# Side-chain replacements in a minibinder against a Bacillaceae PRC-barrel domain-containing protein

Target sequence: MRTFSLVKGLPVYELKSGSKLGEVCDLSISSKGTVKGLLIKKQTLFKKMNFIDIKNIVSFGWDGVMVGQQEVLEPIPEPPEYTIEHKRSLVGKMVMSAEGEKLGLIEDVYFMEELGTIVGYECTDGFFSDIKEGKRVVKTVQSPAIGKDAIIVNVKSM

Starting binder: QRKLRTRYIIFFFELRPKGADEPGYVTFVVRIDGDDVEVINATSANIEDLDIDVRLLSPTRLRITLTYTAPGGDDVNTYRFRAGRKLAQ

In silico complex, binder last:
């Protein structure tokens, strides 16, 4: 499992040739809390970003992201619903409990490599110090939906 | 002098309990303060007897182990994370 901070700035390599295709600059994220793919700055100096679907990534290495072939690098098919640091940024977005308490502001995102499922948010400026265990019989989902103004997570606070 | 910042990570997992017809869900907060790792809250649905173990394997690696009771017997899920920043010193 990976964080955006780990993958940010990693080179992207084609396995067959060893060629560097570009660098990871952001993530394309759905409002359903899934990483759809990587946003890549190509080796060229121009400002167009390209997209790699998360399913086409062979591996996330320490020093590089590996793909099978360069053709998986494509023009962005549609504007991302969210990104980490670009338009519709998740960094600094508020996370709240289902009880209406502000938990903190997003600093980093934790996701699974296979399908891009977001499984965690690292927060800053949070008020987690007195959260107690409690039962919540409710609409727990795999990944909380990402709202325009906040992300609601199902934790107890007291 | 070094300043340690307390870190908070909200985790939310969907589980596939043995012999269950529907997913289990777990949400909890991990607080990391220096070398101290603590689960400070937890909520679950569709699983029983949940135990959450969180360990720092290194300054950048976290292991989460979820142990719980399912219709098909006791079940265990393990997750390993690598962070791009030090979680602890």
């Amino acid at each position: 499992m990976r964080t955006f901070s780990l993958v940010k700035g990693l080179p992207v390599y084609e396995l067959k040739s060893g060629s560097k295709l570009g660098e990871v600059c952001d993530l394309s994220i759905s409002s359903k809390g899934t990483v759809k793919g990587l946003l890549i700055k190509k080796q060229t100096l121009f400002k167009k970003m390209n997209f790699i679907d998360i399913k086409n990534i062979v591996s996330f290495g320490w020093d590089g992201v590996m793909v099978g072939q360069q053709e998986v690098l494509e023009p962005i098919p549609e504007p991302p619903e969210y990104t980490i640091e670009h338009k519709r940024s998740l960094v600094g977005k508020m996370v709240m409990s289902a009880e209406g308490e502000k938990l903190g502001l997003i600093e980093d995102v934790y996701f699974m490599e296979e399908l891009g499922t977001i499984v965690g948010y690292e927060c800053t400026d949070g008020f987690f110090s007195d959260i107690k265990e409690g039962k919540r019989v409710v609409k727990t989902v795999q990944s909380p939906a990402i709202g325009k103004d906040a992300i609601i997570v199902n934790v107890k606070s007291m | 002098q070094r300043k340690l910042r307390t870190r908070y990570i909200i985790f939310f997992f969907e589980l596939r309990p043995k012999g269950a017809d529907e997913p289990g869900y777990v949400t909890f907060v991990v607080r990391i303060d220096g070398d101290d790792v603590e689960v400070i809250n937890a909520t679950s649905a569709n699983i029983e007897d949940l135990d959450i173990d969180v360990r720092l394997l290194s300054p950048t690696r976290l292991r989460i182990t979820l142990t719980y009771t399912a219709p098909g017997g006791d079940d265990v899920n393990t997750y390993r994370f690598r962070a791009g920043r030090k979680l602890a010193q």

All structures and binding effects described here were computed, not measured.

## Variant 1: R7→N

The R7→N variant lost predicted binding strength against the starting design, which remained the reference. In the binder's first strand, R7 had formed a salt bridge with target E122, whereas the shorter, uncharged asparagine only grazed target C123. Losing the charge pair probably explained the decline.

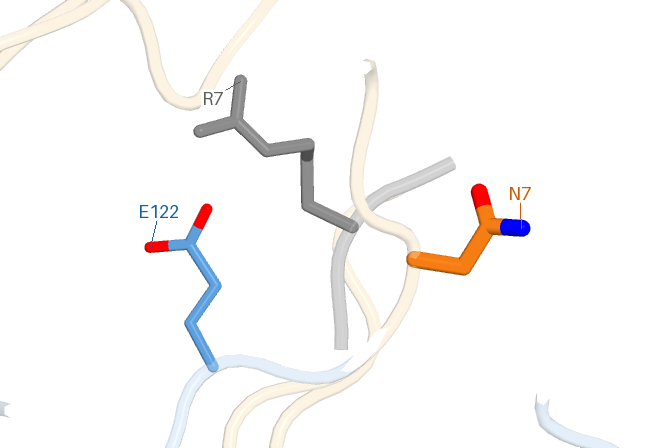
R7→N beside target E122, with the old side chain gray, the new one orange and the target blue. Only one of the repeated predictions is pictured each time, with dashes for its possible hydrogen bonds; only those that persist from model to model count as bonds in the text.

## Variant 2: F81→V

Summary for F81→V: a predicted improvement, and the new reference. In strand 6, F81 had rested against target M1, Y110 and V119; valine met M1 and M112. The pose shifted, bringing binder F11 against target M1 and drawing binder I10 away from target V95 and L103. The smaller side chain, well suited to a strand, may have let the binder settle more comfortably.

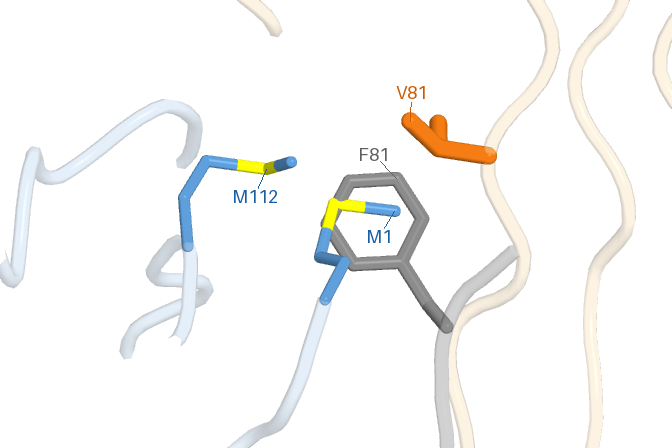
F81→V near target M1 and M112, with the old binder laid onto the new pose.

## Variant 3: S44→A, R82→D and G84→A

I'd call S44→A, R82→D and G84→A a winning combination for predicted binding, and it became the reference. In strand 3, S44 had lacked a lasting contact, but A44 formed backbone hydrogen bonds with target R136 and V138. In strand 6, position 82 kept its backbone bond to target M1, while A84 bonded to both M1 and T3, where glycine had reached only T3. Better backbone pairing plausibly helped, though no replacement was tested alone.

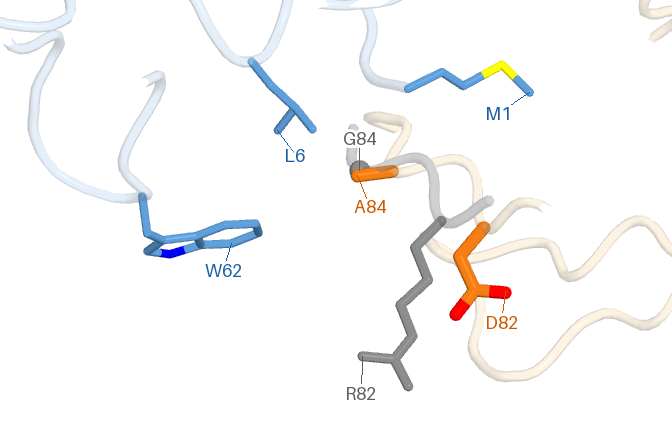
G84→A and R82→D with target M1, L6 and W62.

## Variant 4: R7→E, F12→D and I40→L

With R7→E, F12→D and I40→L, the modelled interaction weakened against the reference. Salt bridges to target E107 and E122 gave way to a negative charge beside E122. In strand 1, D12 kept the backbone bond to target V119 and contact with P144, but lost the ring's packing against I118 through Y121. Binder L40 leaned on target E133. Both charge repulsion and lost packing could have contributed.

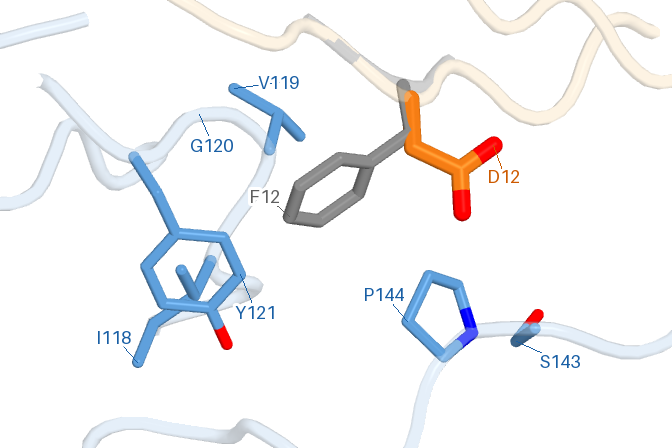
F12→D among target I118, V119, Y121 and P144.

## Variant 5: E38→S, N41→G and T43→A

Summary for E38→S, N41→G and T43→A: a neutral change in predicted binding, not carried forward. All three lay in strand 3. Serine removed a negative charge near target E133, glycine gave up hydrogen bonds to target K132 and K156, and alanine lost one to target N154. Relieved repulsion may have offset the losses, or those bonds may have mattered little.

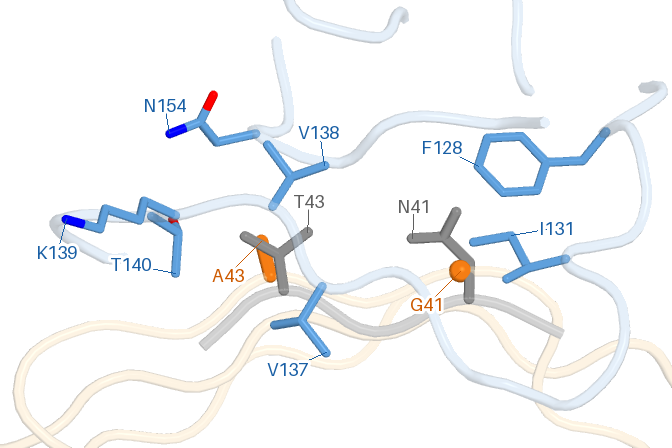
T43→A and N41→G with target F128, I131, V138 and N154.

## Variant 6: T43→A

I'd call T43→A alone neutral for predicted binding, so the reference stood. Threonine had touched target R136, V138 and N154 and hydrogen-bonded to the N154 backbone. Alanine retained only the R136 contact, suggesting that the hydroxyl was dispensable.

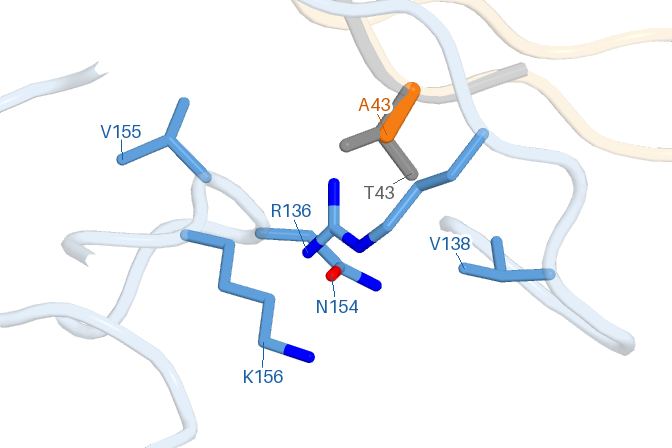
T43→A beside target R136, V138 and N154.

## Variant 7: R2→V, Y8→Q and F12→W

The variant with R2→V, Y8→Q and F12→W was predicted to bind less strongly than the reference. Binder loop position 2 had no stable contact either way. In strand 1, Q8 preserved the backbone bond to target C123 but lost tyrosine's packing against target F128, as did binder I10 and V29. W12 kept the old contacts and added hydrogen bonds to target I118 and S143. The losses around F128 may have outweighed these gains, or tryptophan may have fitted less well.

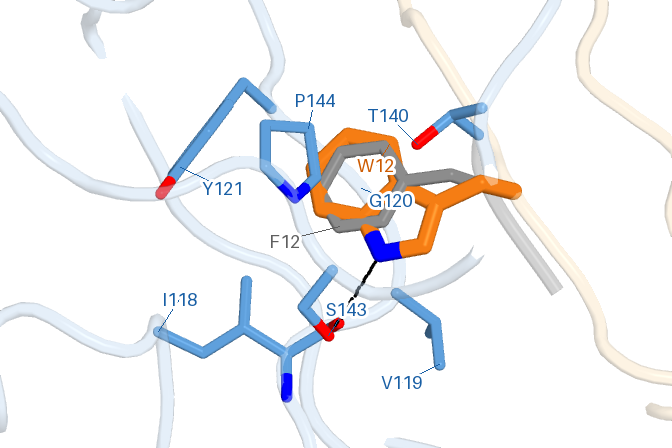
F12→W among target I118, Y121, S143 and P144.

## Variant 8: I9→L

Summary for I9→L: a predicted setback. Both side chains lay against target Y110 and E122, so their contacts did not explain the result. Isoleucine's branching near the backbone may have suited strand 1 better.

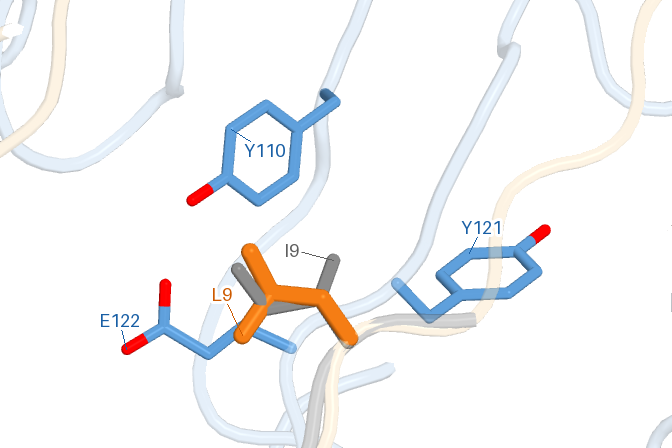
I9→L with target Y110, Y121 and E122.

## Variant 9: F12→P, I40→V and T43→A

I'd call F12→P, I40→V and T43→A a losing combination for predicted binding, by a wide margin. P12 retained only its contact with target P144. V40 gained backbone bonds to target E133 and G134, while A43 merely brushed the target. Proline was the likeliest cause: it lacks an amide hydrogen for strand pairing, and the bond to target V119 disappeared along with most of the packing.

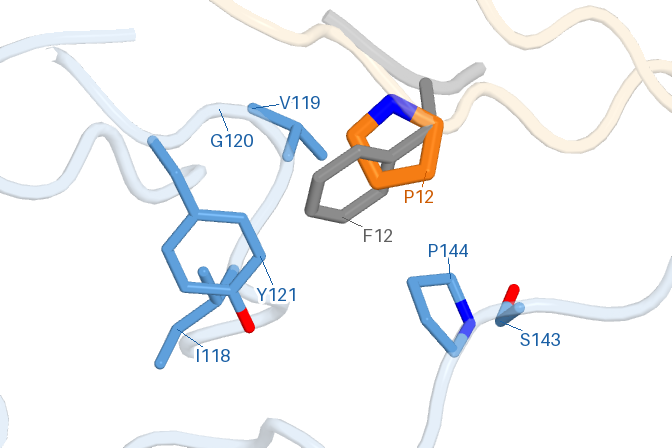
F12→P near target V119, Y121 and P144.

## Variant 10: Y8→F, F12→H and N41→V

With Y8→F, F12→H and N41→V, the computed interaction lost strength against the reference. F8 preserved tyrosine's contacts. H12 hydrogen-bonded to target S143 but no longer packed along I118 through Y121, and V41 kept only its contact with target V155. The more polar ring at position 12 may have been a poor match for that largely hydrophobic patch.

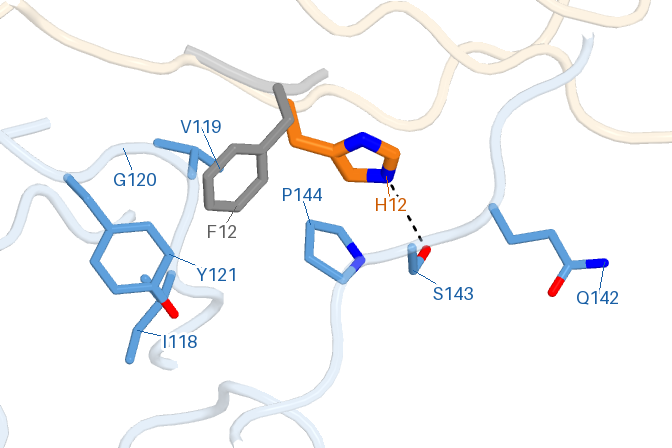
F12→H among target I118, Y121, S143 and P144.

## Variant 11: Y8→I, F13→V and N41→D

Summary for Y8→I, F13→V and N41→D: a setback in predicted affinity. I8 touched target D125 instead of F128, and V13, also in strand 1, lost phenylalanine's contacts with target M1 and V119. D41 exchanged its hydrogen bonds for a salt bridge with target R136, apparently too little to compensate for two missing aromatic rings.

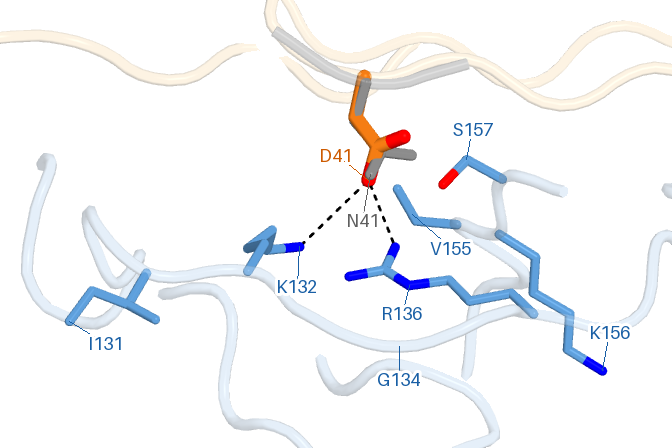
N41→D near target K132, R136, V155 and K156.

## Variant 12: Y8→D, I9→F and N41→L

I'd call the Y8→D, I9→F and N41→L variant a heavy loser for predicted binding. No reliable pose emerged, so its contacts could not be read. Possible causes included a charge where binder Y8 had met target F128, and extra bulk where binder I9 had fitted against target Y110 and E122.

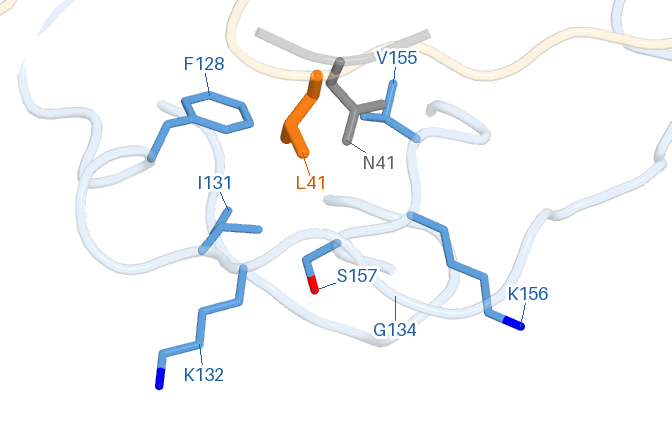
N41→L with target I131, K132, V155 and K156.

## Variant 13: T27→Q, I40→V and T43→A

The variant with T27→Q, I40→V and T43→A roughly kept the reference's predicted strength and was not adopted. In strand 2, T27 had simply touched target N154; glutamine added hydrogen bonds to target Q142 and N154 without evident net benefit. V40 made only glancing contacts, like isoleucine, and A43 lay against N154. Tolerance of these last two replacements strengthened the case against proline in variant 9.

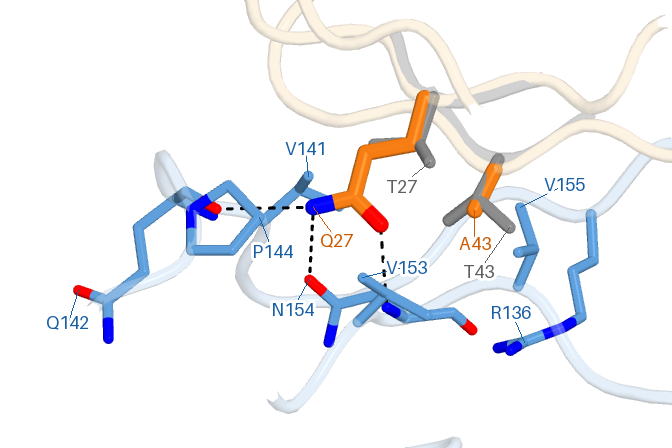
T43→A and T27→Q with target R136, V141, Q142 and N154.

## Variant 14: R7→V, R85→N and A88→M

Summary for R7→V, R85→N and A88→M: a step back in predicted binding. V7 still touched target E122 but could not form salt bridges. In the binder's closing loop, N85 stayed against target Y110 while losing arginine's hydrogen bond to it and salt bridge to E122. M88 found no lasting partner. Removing two positive charges from this acidic patch was the probable cost.

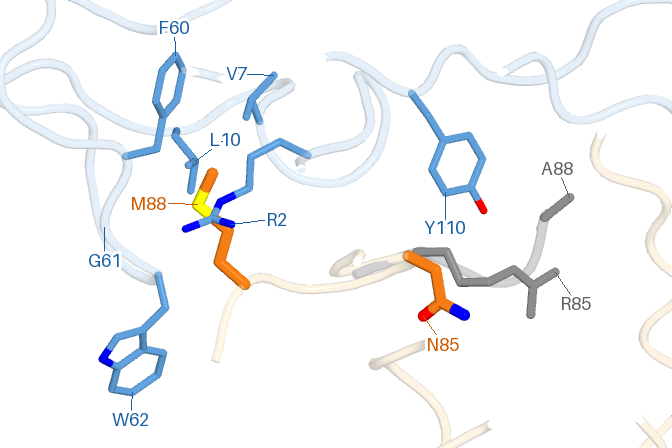
R85→N and A88→M with target R2, W62 and Y110.

## Variant 15: R7→K, F11→R and L50→K

I'd call R7→K, F11→R and L50→K a large loss for predicted binding, with no pose dependable enough to interpret. Lysine conserved the charge at position 7, and loop residue L50 had made a backbone hydrogen bond to target K135. Placing a charge where F11, in strand 1, had packed against target M1 and Y110 was a plausible but unproven cause.

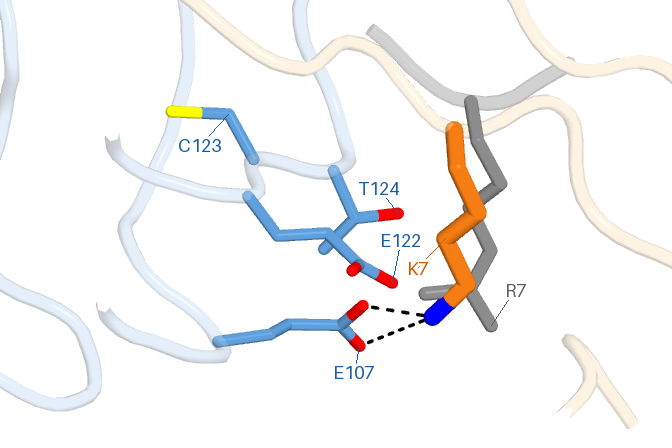
R7→K beside target E107, E122, C123 and T124.

## The resulting design and the target's preferences

Variant 3, carrying S44→A, F81→V, R82→D and G84→A, was the best overall. It ranked far above the start in predicted binding, with a confidently modelled interface.

Final binder: QRKLRTRYIIFFFELRPKGADEPGYVTFVVRIDGDDVEVINATAANIEDLDIDVRLLSPTRLRITLTYTAPGGDDVNTYRVDAARKLAQ

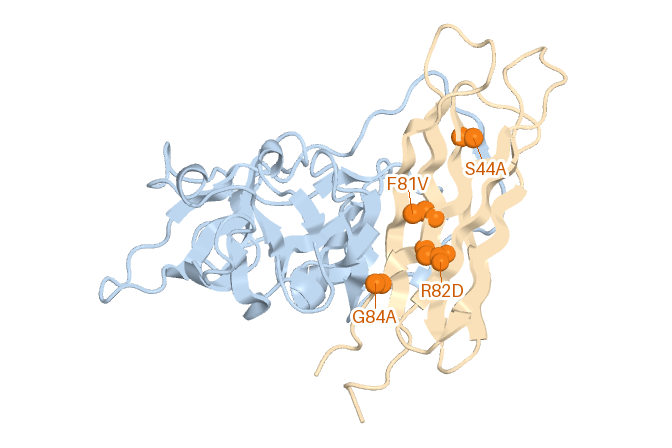
The final complex, with the target pale blue, the binder pale orange and side chains that differ from the start as orange spheres.

The predictions favored backbone pairing in three places: binder positions 8, 10 and 12 with target C123, Y121 and V119; positions 42 and 44 with target G134, R136 and V138; and positions 82 and 84 with target M1 and T3. Valine was preferred to phenylalanine at binder position 81, and A44, D82 and A84 helped as a group.

Along the binder's first strand, the favored designs had aromatic rings at 8, 11, 12 and 13 and isoleucine at 9, although the rings were only replaced alongside other residues. Binder R7, probably aided by R85, supplied positive charge for the target's E107 and E122 patch. Binder position 43 tolerated alanine, and extra side-chain hydrogen bonds brought no assured gain. The predictions argued against removing those arginines, putting polar or charged residues on the first strand's hydrophobic contacts, or interrupting its pairing with proline.